Side-chain swaps in a nanobody against a Rap1a immunity protein

The target is a Rap1a immunity protein domain-containing protein from Sphingomonadaceae.

Target sequence: MTRNWWTALFAAAALAPTGALAQDETPSDMQGLALLTSCRAGESGCGAYLQGIVDMMIAQQSVCNPPRYNRHRLRTAYVRWAEVNTYFHDKHMMAGAERAMSETWPCPSNSPR

Starting nanobody, numbered sequentially along the chain: QVQLQESGGGLVQPGGSLRLSCAASGFRFWRYEMYWVRQAPEKGLEWVSTILPIFTISYYKDSVKGRFTVSRDNAKNTLYLQMNSLKPEDAAQYYCARRKPGGDGIDYRGQGTQVTVSS

Predicted starting complex, target first:
Amino acid sequence: MTRNWWTALFAAAALAPTGALAQDETPSDMQGLALLTSCRAGESGCGAYLQGIVDMMIAQQSVCNPPRYNRHRLRTAYVRWAEVNTYFHDKHMMAGAERAMSETWPCPSNSPR
Amino acid sequence: QVQLQESGGGLVQPGGSLRLSCAASGFRFWRYEMYWVRQAPEKGLEWVSTILPIFTISYYKDSVKGRFTVSRDNAKNTLYLQMNSLKPEDAAQYYCARRKPGGDGIDYRGQGTQVTVSS
């Protein structure tokens, strides 16, 4: 009985409705402004966070020629991008981070399939 | 070649729902940030929603937030827009669009699908 995937799906649905509340209620410490503030202050968490974002994007081939192990360059790129893209300040910090990295190290549109 | 083909539009009463689909081909869909945009008669193109490719964070124009949900299925190369609680001001031609790499803007969009909300 406990091996039924049907039971597991209902338990998950009961705890978190289809993501709408989670998507619209990003806590302030997970918002883009919090990340920007951390990065402006030079906190080590900024570089670590951006390194994780870029590592995933390299694995997914969604950035081209990024620095692989230079957190200062990642931090500088993010701060520069986020200062002018204020729409992202109240969004989940991951959105602005992904956007900043892909804009700074874009892949050519004529890449092989 | 890059192709985007929207479907699922139609006529609906205020408060009703529609689900739009956008079939993508000719590119690695999973790598691209995608938009839904719309255009009412004699108006400019208006951004509706965005979905990012890697972490799939979505965000919306304020007037549709809470009513519209964008999603994607990278295995099927398909983008979706679930539209609930439709209002007359939502009536427009809806397009899916691919974000231009390295900047803001659209490099490809489909022919669109019409959404009509009648009183």

The structures and binding effects described here are all computed predictions, not measurements.

In terms of predicted binding, is swapping F to I at binder position 55 an improvement or a regression over the starting design?

Prediction: A large regression. In the binder's CDR2 loop, F55 rests against target I53, M56, M94 and E98, and its backbone hydrogen bonds to E98. With isoleucine, the binder has no reliable placement. A short, branched side chain probably cannot cover this mostly hydrophobic patch as the ring does.

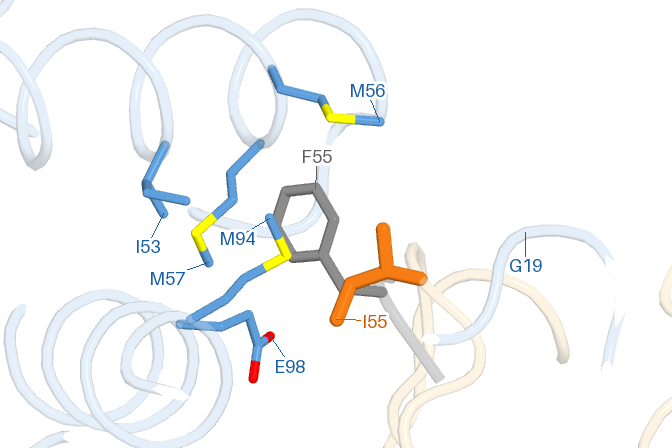
F to I at position 55, with the old side chain gray, the new one orange, and target residues including I53, M56, M94 and E98 blue. The close-ups each come from a single predicted structure, whose polar contacts are dashed; a bond that most other predictions lack is treated as absent in the text.

Does D to P at binder position 104 push the expected affinity up or down?

Prediction: Down. D104, in CDR3, lies near the like charge of target E103, so removing it might seem helpful. Yet the variant cannot be positioned with confidence. Proline may restrict the loop, or the aspartate may offer something that outweighs the repulsion.

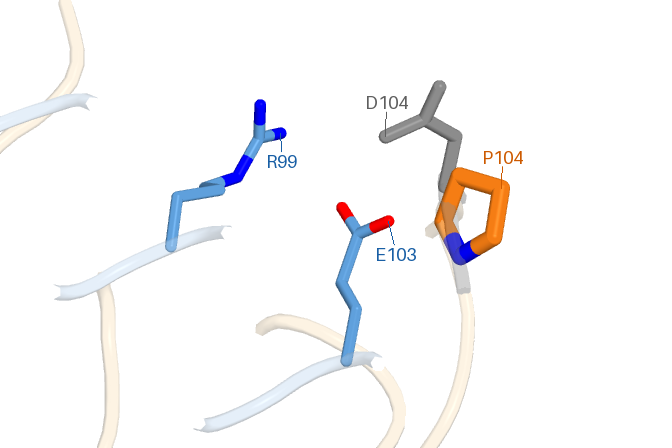
D to P at position 104, overlaid on the earlier pose beside target R99 and E103.

Does I to K at binder position 57 do anything to modelled binding at all?

Prediction: Yes, it weakens it greatly. I57 in CDR2 nestles against target H92, M94 and A95, while the lysine variant finds no convincing fit. The likely cost is burying a charge against a largely nonpolar surface.

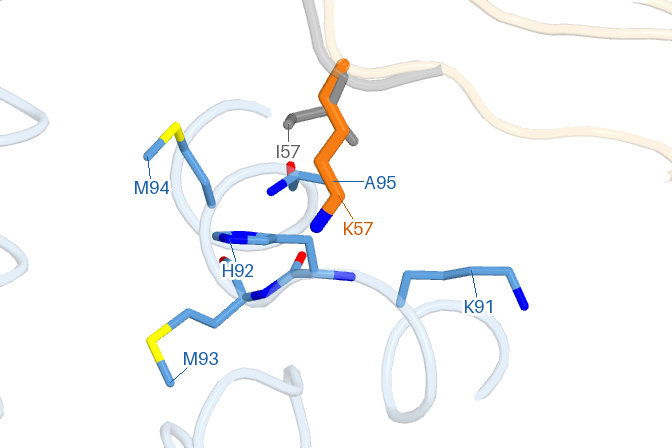
I to K at position 57, overlaid on the earlier pose near target K91, H92, M94 and A95.

Do L to I at binder position 52 and F to H at position 55 together strengthen the predicted hold on the target?

Prediction: No, binding gets much weaker. L52 in CDR2 touches target A95 and E98, next to the patch that binder F55 covers. After both swaps, the binding arrangement is uncertain. Polar histidine may suit that patch poorly, but the two effects cannot be separated.

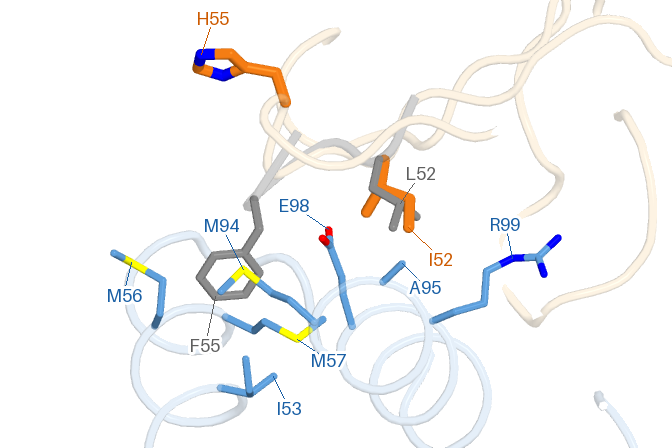
L to I at position 52 and F to H at position 55, overlaid on the earlier pose near target M56, M94, A95 and E98.

Is Y to E at binder position 35 a computed improvement or a regression over the current lead, still the starting design?

Prediction: Neither; it performs on par. Y35 in CDR1 only grazes target R99, and glutamate makes no lasting contact despite its complementary charge. The position seems to contribute little, and the swap is not kept.

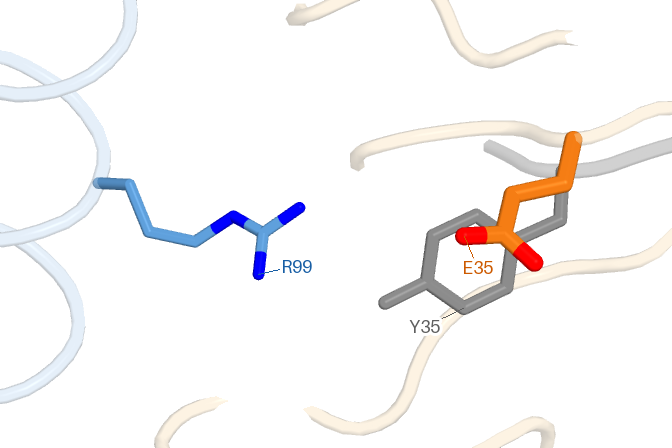
Y to E at position 35, with target R99.

Would you expect D to F at binder position 104 to move affinity up or down?

Prediction: Far down. Phenylalanine removes the negative charge near target E103, but leaves the binder without a dependable pose. Since two very different replacements both lose ground, proline's rigidity is unlikely to be the whole explanation, and the aspartate itself probably matters.

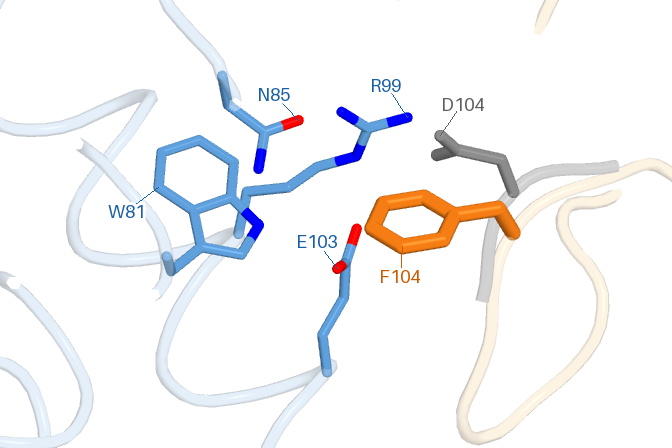
D to F at position 104, overlaid on the earlier pose near target W81, N85, R99 and E103.

Does W to F at binder position 30 have any effect on predicted binding?

Prediction: Not really, it's neutral. W30 in CDR1 lies against target Q60, which the smaller phenylalanine only brushes. The tryptophan's extra packing appears to be worth little, and the current lead stays.

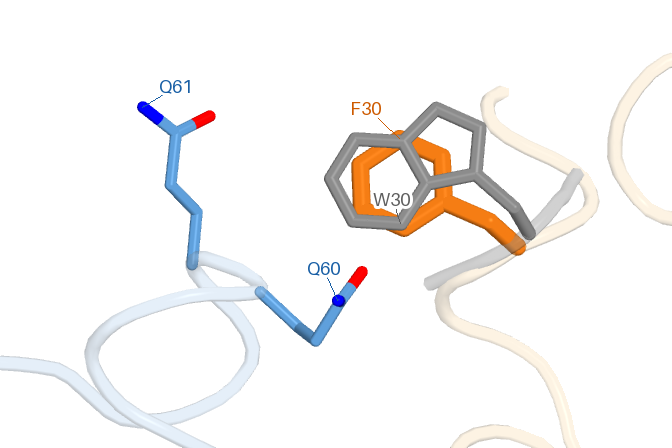
W to F at position 30, with target Q60 and Q61.

Do R to N at binder position 31 and G to A at position 102 tighten the modelled grip?

Prediction: No, binding gets weaker. R31 in CDR1 hydrogen bonds to the backbone of target Q61, and G102 in CDR3 skims target E103 and P106. The variant has no trustworthy placement. Asparagine may lack the reach, or alanine may constrain the loop; either or both could be responsible.

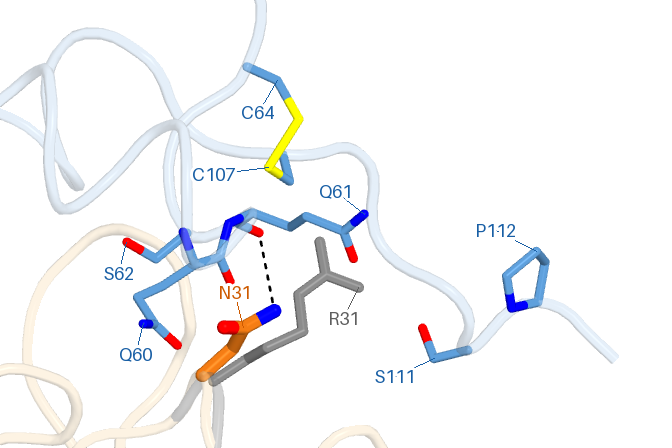
R to N at position 31, with target residues including Q60, Q61 and S62.

For computed binding, is E to W at binder position 33 an improvement or a regression?

Prediction: A large regression. E33 in CDR1 lies against target R99 and forms a salt bridge with it. Tryptophan removes the charge and adds bulk, either of which could explain why no clear pose emerges.

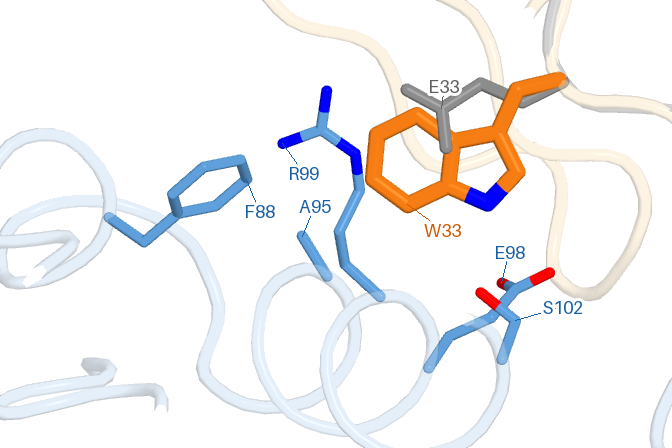
E to W at position 33, overlaid on the earlier pose near target F88, E98 and R99.

Which way does W to R at binder position 30 push the expected affinity?

Prediction: Up, and this variant becomes the current lead. Packing against target Q60 gives way to light contact with Q60 and Q61, and the binder shifts. A flexible, polar side chain may suit these glutamines, though such faint contacts do not explain the gain.

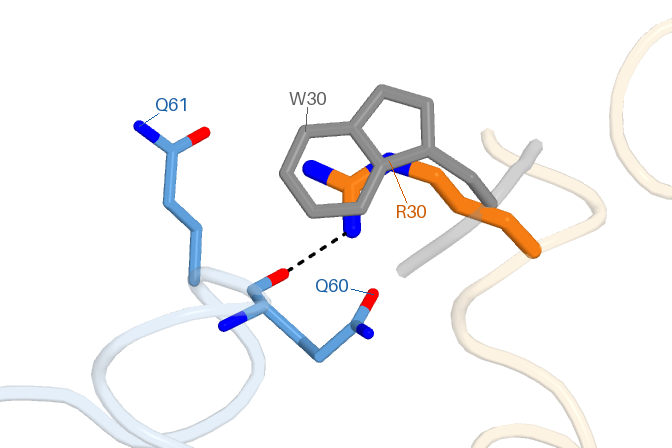
W to R at position 30, with target Q60 and Q61.

With binder R30 in place, do R to T at position 28 and L to F at position 52 change predicted binding at all?

Prediction: Yes, they strengthen it, and both carry forward. In CDR1, R28 has no stable contact in the current lead, whereas T28 meets target R113. F52 keeps leucine's contacts with target A95 and E98 and also reaches F88, plausibly thanks to its larger ring.

The pose moves too. Binder R30 gains a hydrogen bond to target Q61, binder R31 and K65 meet target S62 and Q23 respectively, and binder Y59 leaves target Y87. Neither swap can take the credit alone.

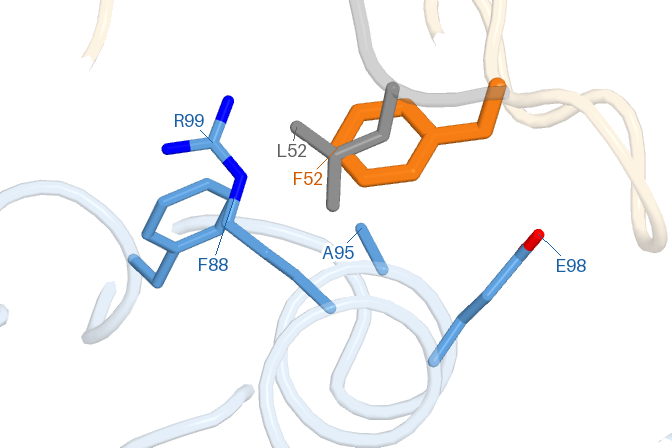
L to F at position 52, with target F88, A95, E98 and R99.

Does F to L at binder position 55 strengthen the modelled hold on the target?

Prediction: No, binding gets much weaker. Leucine still touches target M56, M94 and E98, but loses I53 and the backbone hydrogen bond to E98. Binder R31 also parts from target S62. Taken with the isoleucine trial, this suggests that the site needs phenylalanine's size and shape as well as its hydrophobicity.

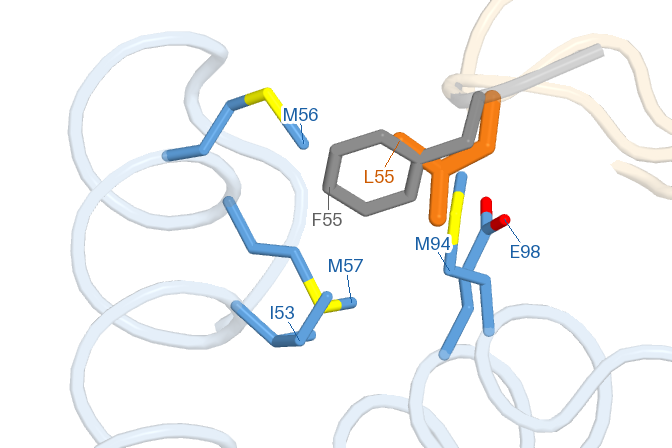
F to L at position 55, with target I53, M56, M57, M94 and E98.

Is Y to I at binder position 59 a predicted improvement or a regression over the current lead?

Prediction: An improvement, and the swap is kept. Y59 in CDR2 contacts target K91 and A95, while isoleucine retains only K91. As the pose adjusts, binder framework residue W47 meets target Y87, and binder E33 gains packing against target R99.

Binder R31 now hydrogen bonds to target Q61 in place of its bond to that residue's backbone, and loses touch with target S62. Binder R30 gives up its own bond to Q61. The smaller side chain may help by letting the rest of the interface settle differently.

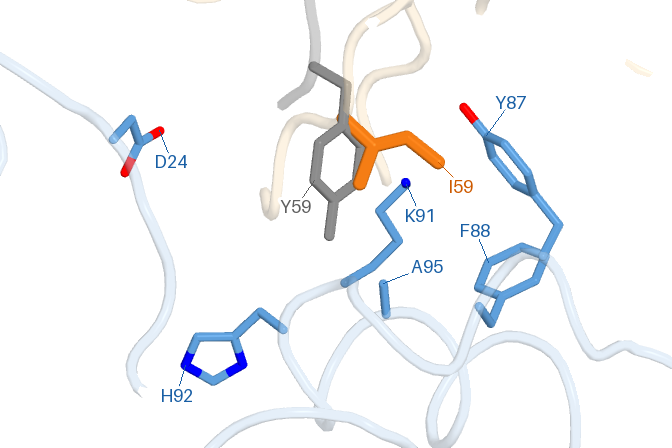
Y to I at position 59, with target residues including Y87, F88, K91 and A95.

Does G to Y at binder position 105 send the computed affinity up or down?

Prediction: Sharply down. Neither residue makes a persistent target contact from this CDR3 position, so the effect is probably indirect. The pose shifts, and binder G103 loses its backbone hydrogen bond to target E103, although binder F52 and I54 gain contacts with target R99 and M57 respectively. Glycine may permit a loop shape that tyrosine disfavors.

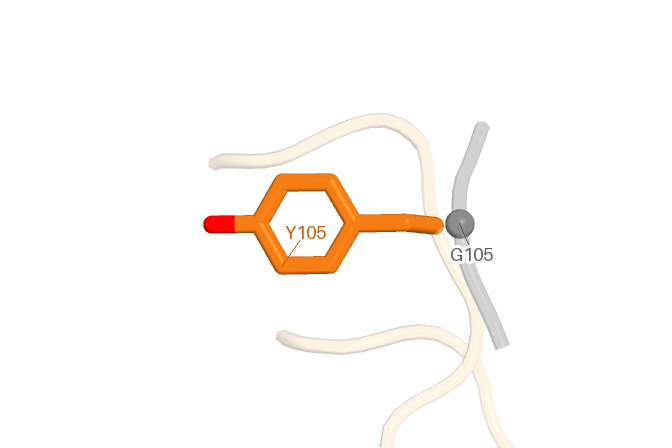
G to Y at position 105, with no target residue near enough to draw.

Does R to E at binder position 99 do anything to expected binding?

Prediction: Yes, it weakens it greatly. Binder R99, in CDR3, lies against target R99 despite their like charges and forms a salt bridge with target E103. The glutamate variant has no reliable pose. It could attract the target's arginine, but trading the bridge for repulsion from E103 probably costs more.

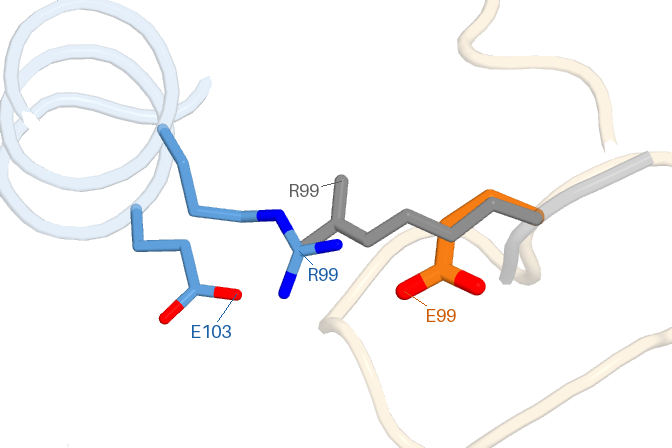
R to E at position 99, overlaid on the earlier pose beside target R99 and E103.

Do E to Q at binder position 33 and I to R at position 54 strengthen the predicted grip?

Prediction: No, binding gets far weaker. Glutamine cannot keep the salt bridge from binder E33 to target R99. Arginine replaces a CDR2 isoleucine that fits against target Q60, S62 and E98 and hydrogen bonds to E98 through its backbone. No dependable pose results, and the loss cannot be assigned to one swap.

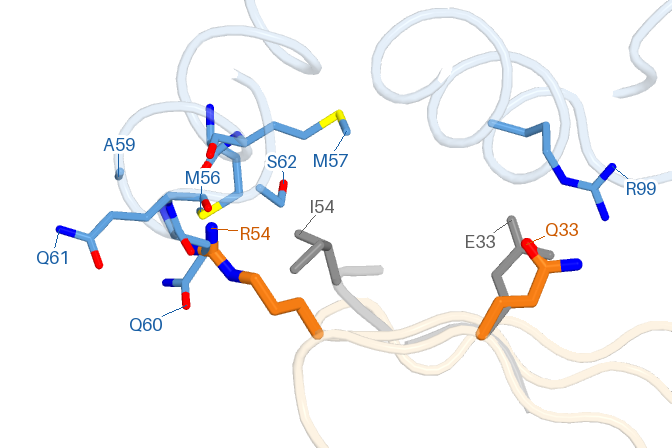
E to Q at position 33 and I to R at position 54, overlaid on the earlier pose near target Q60, S62 and R99.

The best design overall carries T28, R30, F52 and I59, and is predicted to bind far better than the start, with a confidently modelled interface: QVQLQESGGGLVQPGGSLRLSCAASGFTFRRYEMYWVRQAPEKGLEWVSTIFPIFTISIYKDSVKGRFTVSRDNAKNTLYLQMNSLKPEDAAQYYCARRKPGGDGIDYRGQGTQVTVSS

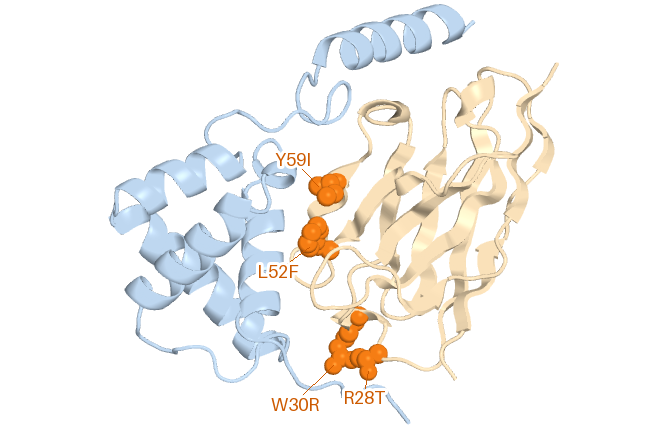
The final complex, with the target pale blue, the binder pale orange, and side chains that differ from the start as orange spheres.

Against this target, the predictions favor a hydrophobic CDR2. They prefer phenylalanine at binder position 55, against target I53, M56 and M94, and isoleucine over lysine at position 57. Binder F52, P53 and I54 gather around target E98, though none is tested alone, and isoleucine does better than tyrosine at position 59.

Around that core, they favor complementary charges: binder E33 and D104 both pair with target R99 in the final model, and binder R99 pairs with target E103. Near target Q60 and Q61, arginine is preferred to an aromatic ring at binder position 30, while binder R31 supplies a hydrogen bond. The changes to avoid in the binder, on these predictions, are shrinking F55, putting a positive charge at position 57, removing the salt-bridging side chains, and replacing G105 with a bulky residue.